# A helical minibinder against bacterial ribosome-recycling factor

The target was bacterial ribosome-recycling factor, which helps take the ribosome apart after translation ends. The starting design was a 69-residue minibinder with two helices joined by a loop. All structures and binding effects described here were computed, and experiments would be needed to confirm them.

Target sequence: MKEIIEETEALMKKVEKNLLEEFSKIRLGKANPIILEEIKVLYFGQKLPLNQVASINVINPQTIAIEPWDKNIIRDVERAINEANLGLNPQIEGTIIKIFFPPLSEERRQELIKFIRKLTEERRVSIRNIRRDAIEKIKKSEKEKTLSEDESHRLQDEIQKLTDKFNESLDKHEKAKEKDILG

Starting binder sequence: SEERERRIQELIQELFRLLAANLQEVARIRRRLGREAAARVERQLRRRKRKWKRLVKEIVDEIERLQAQ

Folding the sequences together gives this model.
């Protein structure tokens, strides 16, 4: 009984997490140091995260500056960035590597907004399907007399409250991402 | 020699510990100052950067000196 509420919430949370994961893959044409977090640099025989071997700073909305703590590895850092295949064009300027993030065109912004809306709608469909399956299980248990009518109603109300909660959350995420794109 | 190589490995491990400690401290500074003016955050990070670069250089120079023997 409580297990179906917990199971339903877990499934809906997974849908929300999946949407946020898809949103994180979308490049906004702005400097975003998160894209660099997966880059590792070989340093004295060990691969270390880029942010451990270098200072990473957003110096303007379109530019990240990367300054290795040890100037001797600046070429190794540049190589690691290029090998990550992120489509970045690092430029060495003295002891600093600069990465420019080109702005989005208006056409590209509109394409991304449509894409974001599509991704979100697919997750709304998933939420709706999870709700339906949970309500069917509750009604089956009521018909089989393992749940009273009162308990069945209570559980169905709780499922609807979860559904509303997660749909609202998806809407908030969608609007926040659209705002990021429009600037 | 084995003694020289042991010392080099000790310095490399000290360097890695220093780099990890710096990353934690930078994160702490950004959390503490993340709700304050960006200029203040930048100033504190810039002062820390100069100190940190000096410490790393000292360790790397010693490693290179030992490797050149």
């Amino acid at each position: 009984m409580k297990e179906i509420i917990e199971e339903t919430e877990a499934l809906m949370k997974k849908v929300e997490k999946n949407l946020l994961e898809e949103f994180s893959k979308i490049r906004l044409g702005k400097a975003n140091p998160i894209i660099l977090e997966e880059i590792k640099v070989l340093y004295f025989g060990q691969k270390l995260p880029l942010n451990q071997v270098a200072s990473i700073n957003v110096i303007n909305p379109q530019t990240i500056a990367i300054e290795p703590w040890d100037k001797n590895i600046i070429r190794d850092v540049e190589r690691a960035i290029n090998e990550a295949n992120l489509g970045l064009n690092p430029q060495i300027e003295g002891t600093i590597i600069k990465i420019f993030f080109p702005p989005l065109s208006e056409e590209r912004r509109q394409e991304l907004i449509k894409f974001i809306r599509k991704l979100t709608e697919e997750r709304r469909v998933s939420i709706r399907n999870i709700r339906r399956d949970a309500i069917e299980k509750i009604k089956k248990s009521e018909k089989e007399k393992t749940l009273s009518e009162d308990e069945s109603h209570r559980l169905q109300d709780e499922i609807q409250k979860l559904t509303d909660k997660f749909n609202e959350s998806l809407d908030k995420h969608e609007k926040a991402k659209e705002k990021d794109i429009l600037g | 020699s084995e003694e020289r190589e042991r010392r080099i490995q000790e310095l490399i491990q000290e360097l890695f510990r220093l780099l990890a400690a710096n990353l934690q401290e930078v994160a702490r500074i950004r959390r503490r100052l993340g709700r304050e003016a960006a200029a203040r955050v930048e100033r504190q990070l810039r002062r820390r950067k100069r100190k940190w670069k000096r410490l790393v250089k000292e360790i790397v120079d010693e490693i290179e000196r030992l490797q050149a023997q």

From helix 1, binder I12, L15 and F16 lay against target F44, with L15 and F16 also meeting target Y43 and F16 reaching target Q46 and L48. Binder L19 sat among target Y43, Q52 and W69, and binder L23 touched target N51.

From helix 2, binder K49, W52, K53 and V56 gathered around target W69, and the two lysines formed salt bridges with target E67. Binder V56 and V60 rested on target D70, binder I63 met target F44, and binder E64 made a hydrogen bond to target N72.

Every swap below is in the binder. Each candidate was built from and compared with the parent sequence, meaning the best design up to that point.

## The faces toward target Y43 and W69

L19N/L23K/W52M scored far below the parent sequence. No reliable bound arrangement was found, so the new side chains had no contacts to read. The candidate put polar groups where leucines had met target Y43, Q52, W69 and N51, and removed the binder's ring from target W69. Lost nonpolar packing is a plausible cause, though no single swap could be blamed.

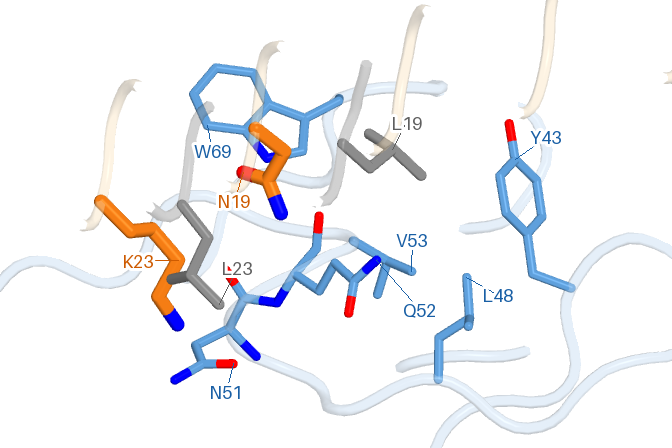
L19N and L23K laid onto the parent pose near target Y43, N51, Q52 and W69, with old side chains in gray, new ones in orange and target residues in blue. The close-ups each come from a single predicted structure, whose polar contacts are dashed; the text goes by what most predictions agree on, which may be fewer bonds.

For L15W/L19Y/W52I, predicted affinity was much lower. The binder could not be placed with confidence. Large rings replaced the leucines facing target Y43, while a short branched side chain replaced the tryptophan on target W69. All were largely hydrophobic, which suggests that shape mattered as well as greasiness.

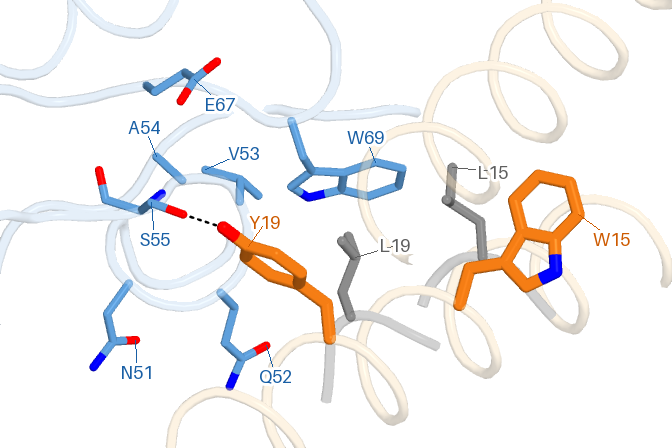
L19Y and L15W, shown with target N51, Q52, V53, E67 and W69.

The calculation strongly disfavored L15K/F16A/N22L. The complex again had no dependable pose. Binder L15 and F16 had covered target Y43 and F44, and a charged lysine beside a small alanine would probably cover those rings poorly. Binder N22 had only grazed target W69, and the effect of leucine there could not be separated out.

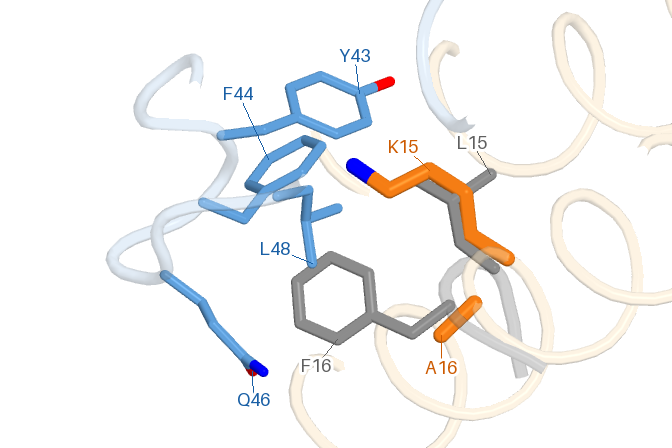
F16A and L15K laid onto the parent pose beside target Y43, F44, Q46 and L48.

L19P/L23I/K53I was expected to hurt badly. No convincing binding mode emerged. Proline lacks the backbone NH that a helix uses for hydrogen bonding, so it may have distorted helix 1 where L19 had met target Y43, Q52 and W69. The other swaps altered the contact with target N51 and removed a charge facing target E67, with unknown individual effects.

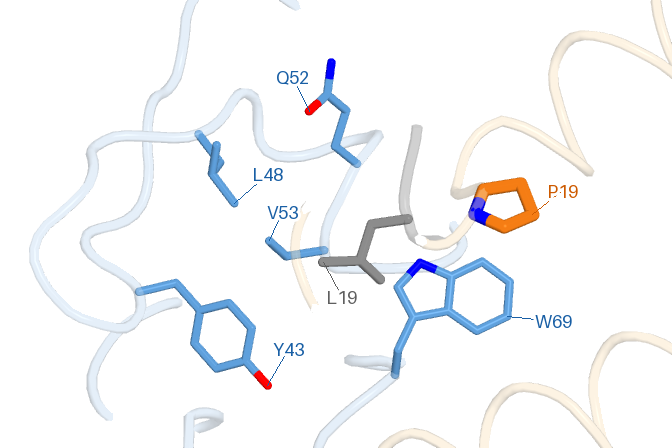
L19P among target Y43, L48, Q52, V53 and W69.

## Helix 1 around target Q52

A20R scored about level with the parent sequence, which was kept. Binder A20 had only brushed target Q52, and arginine did no more. The position seemed to lie at the rim, where a long charged side chain could stay in solvent.

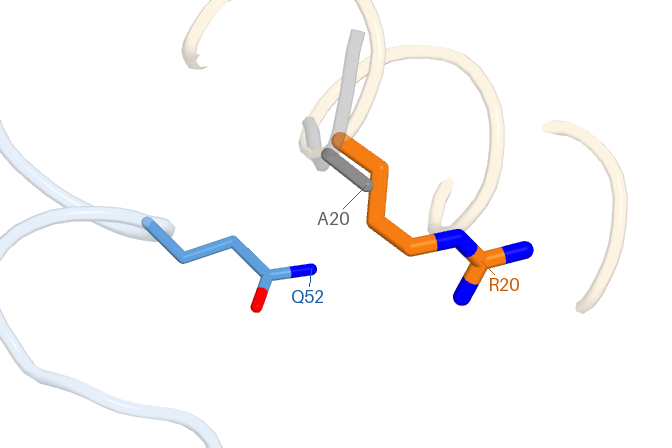
A20R next to target Q52.

Predicted affinity was essentially unchanged by Q24R, and it was not adopted. Neither glutamine nor arginine held a steady contact with the target, so the added charge apparently had no partner there.

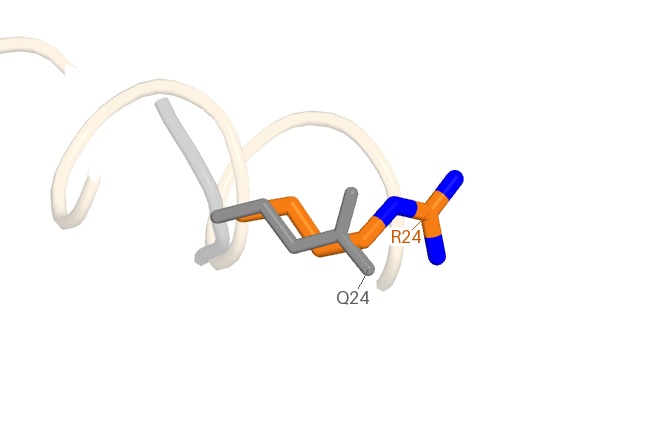
Q24R, with no target residue close enough to be drawn.

L19E was heavily disfavored by the calculation. This swap alone was enough to leave the binder without a credible pose. Leucine had fitted between target Y43, Q52 and W69, where a carboxylate would have to shed water with no positive partner among those residues. The likely lesson was that this spot needed a nonpolar side chain.

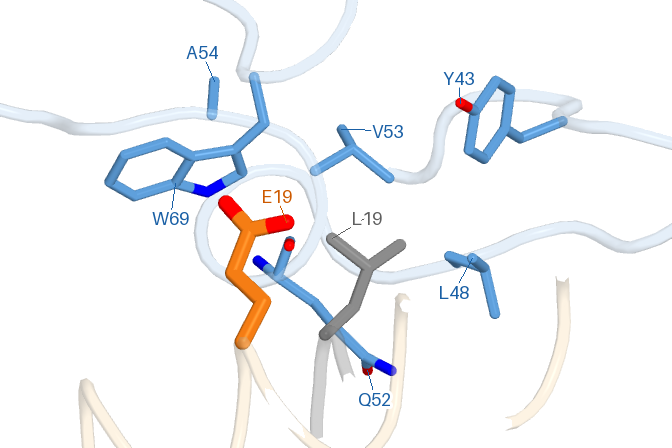
L19E laid onto the parent pose among target Y43, L48, Q52, V53 and W69.

## Helix 2 along target E67 to N72

With E64Q, predicted affinity was higher, and this candidate became the parent sequence. Binder E64 had made a hydrogen bond to target N72, whereas glutamine hardly reached it, so the contacts did not explain the gain. One possibility is that removing a negative charge eased repulsion from target D70, which lay against the preceding turn of the helix.

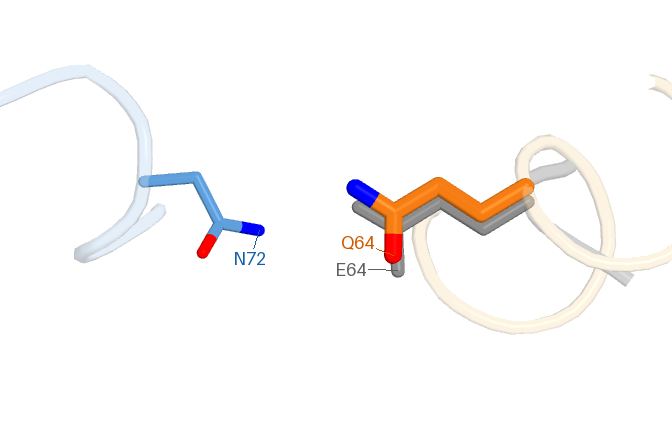
E64Q beside target N72.

W52M, now on its own, scored well below the parent sequence. Methionine still lay on target W69, as tryptophan had, but the surrounding interface shifted. Binder L15 gained contact with target W69, and binder V56 and I59 with target F44. Meanwhile binder F16 left target F44, and binder K49 and K53 lost their salt bridges to target E67. The penalty may have come from this wider rearrangement in this particular sequence.

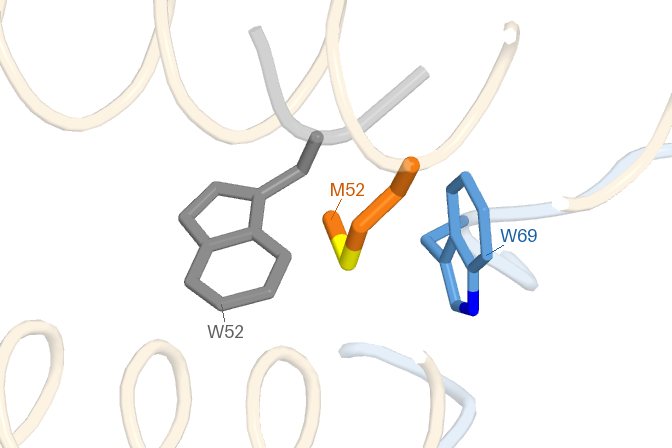
W52M beside target W69, with the old binder laid onto the new pose.

A large drop in predicted affinity followed L19R/K49R/Q64Y. No trustworthy pose remained. Arginine at 49 kept the charge that had paired with target E67, and tyrosine replaced a glutamine that scarcely met target N72. Arginine at 19 was the likeliest culprit, since it put a charge between target Y43 and W69 as L19E had, but it was not tested alone.

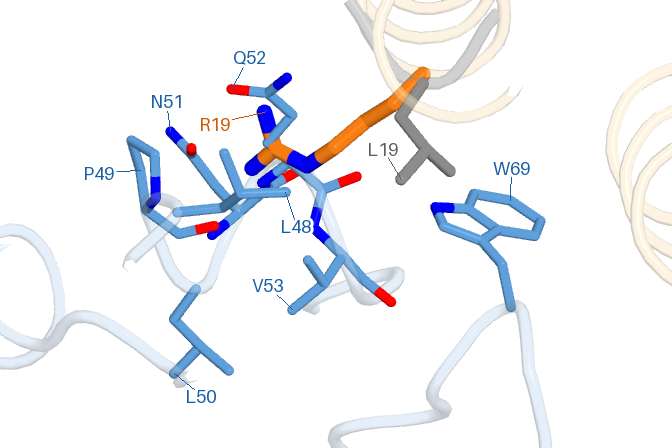
L19R laid onto the parent pose near target L48, N51, Q52, V53 and W69.

## The patches at target F44 and E67

The single swap L15W was expected to hurt severely. The binder no longer settled into a clear position. Leucine had lain against target Y43 and F44, and the much larger indole probably did not fit. This swap could by itself have accounted for the earlier result with L15W/L19Y/W52I.

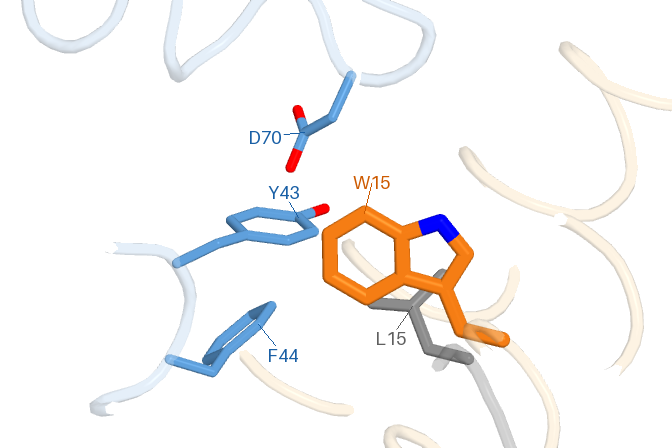
L15W laid onto the parent pose near target Y43, F44 and D70.

L15F likewise scored far below the parent sequence. Its placement on the target was also uncertain. Phenylalanine is smaller than tryptophan and thoroughly nonpolar, so the two results suggested that the space by target Y43 and F44 suited a compact aliphatic side chain better than a rigid ring.

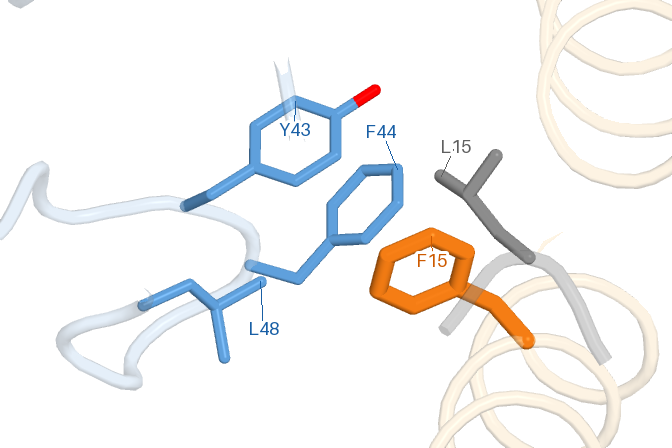
L15F beside target Y43, F44 and L48.

The calculation favored K53L, which joined E64Q in the parent sequence. Leucine gave up the salt bridge to target E67 but kept the contact with target W69. Binder K49 retained its own salt bridge and now also lay against target E67. One lysine seemed enough for that glutamate, leaving position 53 free to offer the tryptophan a fully nonpolar neighbor.

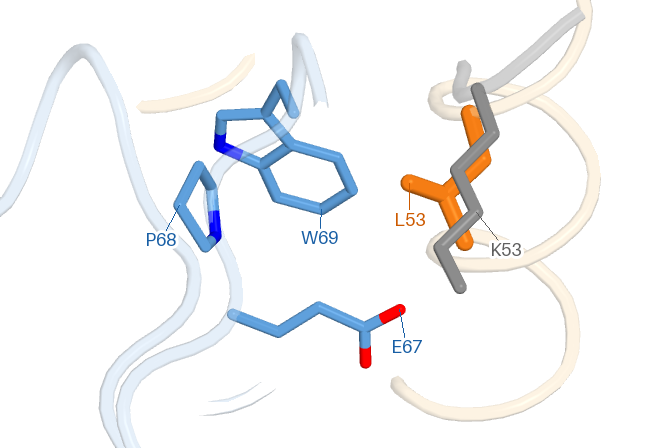
K53L near target E67, P68 and W69.

Predicted affinity fell sharply with F16L. The binder's phenylalanine had spanned target Y43, F44, Q46 and L48, whereas leucine reached only Q46. Binder K49 also lost its new packing against target E67. A broad ring appeared necessary to bridge this patch, in contrast to position 15 next door.

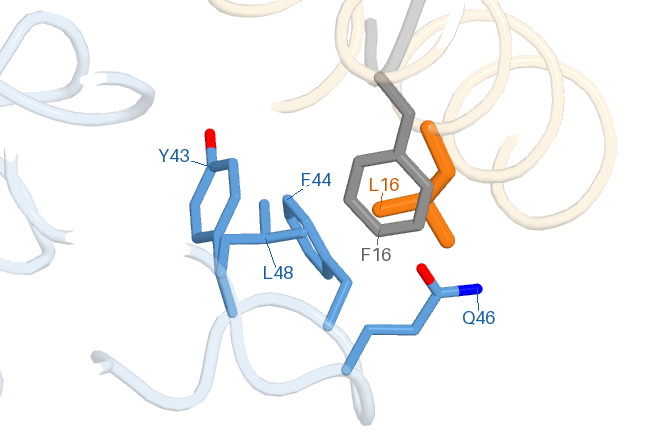
F16L facing target Y43, F44, Q46 and L48.

## Across both helices, from target N51 to D70

L23Y/K49Y/V60Y came out far below the parent sequence in the calculation. There was no well-defined complex to inspect. Tyrosines replaced the leucine on target N51 and Q52, the lysine on target S55, E67 and W69, and the valine on target D70. Crowding and loss of the remaining salt bridge to target E67 were both plausible causes.

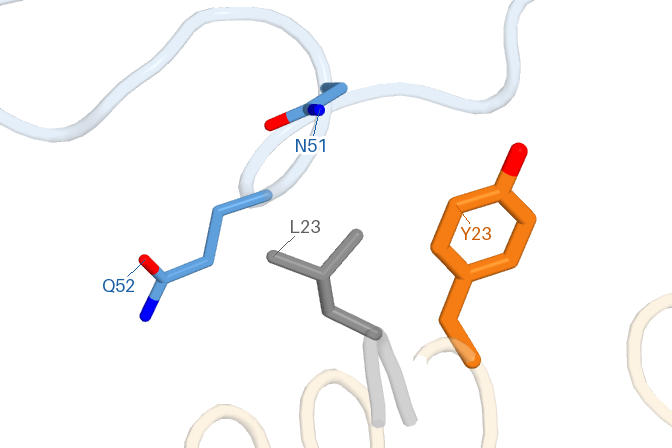
L23Y laid onto the parent pose beside target N51 and Q52.

L15Y/F16W/L23I was also strongly disfavored. The modelled binder found no secure seat. It carried larger rings at adjacent positions facing target Y43 and F44, and a different branching pattern by target N51 and Q52. Tyrosine at 15 fitted the pattern of the other aromatics tried there, so the result said little about F16W or L23I individually.

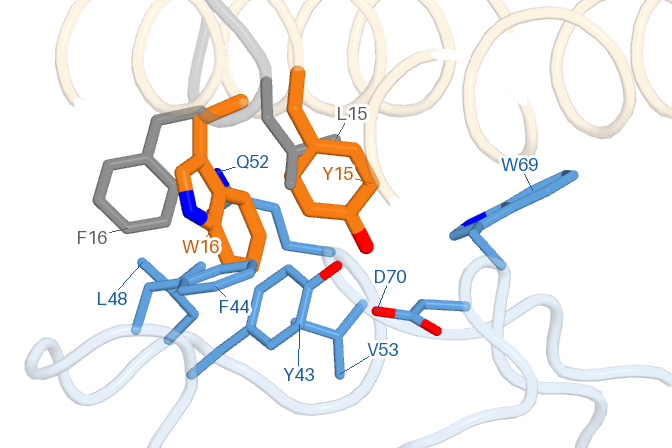
F16W and L15Y laid onto the parent pose near target Y43, F44, L48 and W69.

L23A/A37S/W52M scored above the parent sequence and replaced it. Alanine at 23 kept contact with target Q52 but left N51, methionine at 52 stayed on target W69, and loop position 37 had no steady target contact before or after. Elsewhere, binder R30 gained a hydrogen bond to target N57 and binder L19 regained contact with target Q52, while binder F16 lost target Y43.

A smaller residue at 23 may have let helix 1 lie closer to the target, but no swap could be credited individually. W52M had been expected to hurt when made alone, before K53L was present, so either its effect depended on its neighbors or the other swaps outweighed it.

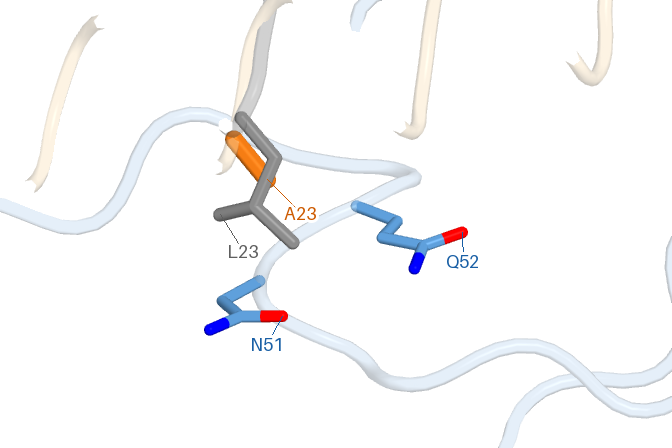
L23A beside target N51 and Q52.

L19F made little difference to predicted affinity, so leucine stayed. Phenylalanine kept target Y43, Q52 and W69 and also reached target L48 and V53. Binder F16 recovered target Y43 and binder L53 met target E67, but binder L15 lost target F44. The position evidently had room for a nonpolar ring, although the wider contact brought no net gain.

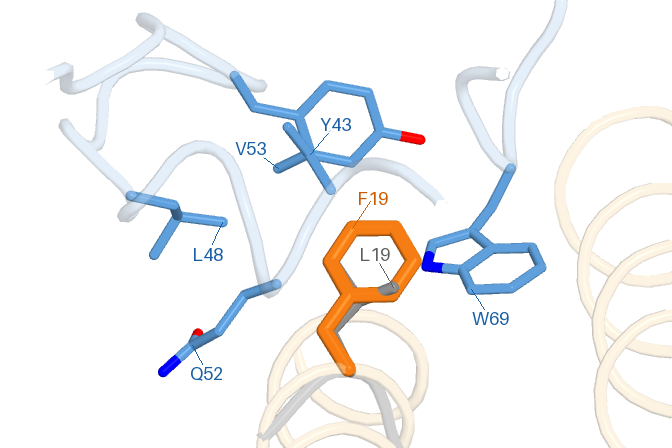
L19F among target Y43, L48, Q52, V53 and W69.

## The resulting design

The best design was L23A/A37S/W52M/K53L/E64Q. It scored far above the starting design, and its interface was predicted with confidence.

Final binder sequence: SEERERRIQELIQELFRLLAANAQEVARIRRRLGRESAARVERQLRRRKRKMLRLVKEIVDEIQRLQAQ

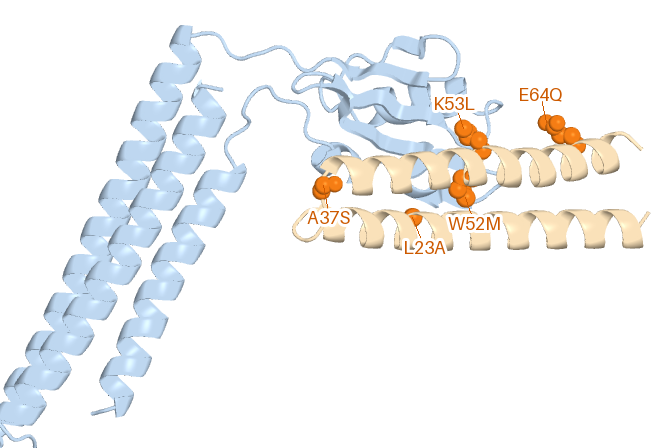
The whole final complex, with the target in pale blue, the binder in pale orange and side chains that differ from the start as orange spheres.

## What the target wants from a binder

The predictions favored nonpolar cover for target Y43, F44 and W69, with a particular shape at each position. On binder helix 1, that meant leucine at 15, phenylalanine at 16, and leucine or phenylalanine at 19. Binder I12 and I63 also lay on target F44, though neither was varied.

On helix 2, the favored design surrounded target W69 with binder K49, M52, L53 and V56, and rested V56 and V60 on target D70. It kept K49 paired with target E67, while leucine was preferred to lysine at 53 and glutamine to glutamate at 64. Methionine at 52 was favored only alongside L23A and A37S, with L53 in place. In that design, binder R30 made hydrogen bonds to target N57 and the backbone of target I56.

The calculations argued against aromatics at binder position 15, shrinking the ring at 16 to leucine, and charge at 19. Asparagine and proline at 19 were also suspect, although seen only in combinations. Arginine at 20 or 24 offered no predicted benefit.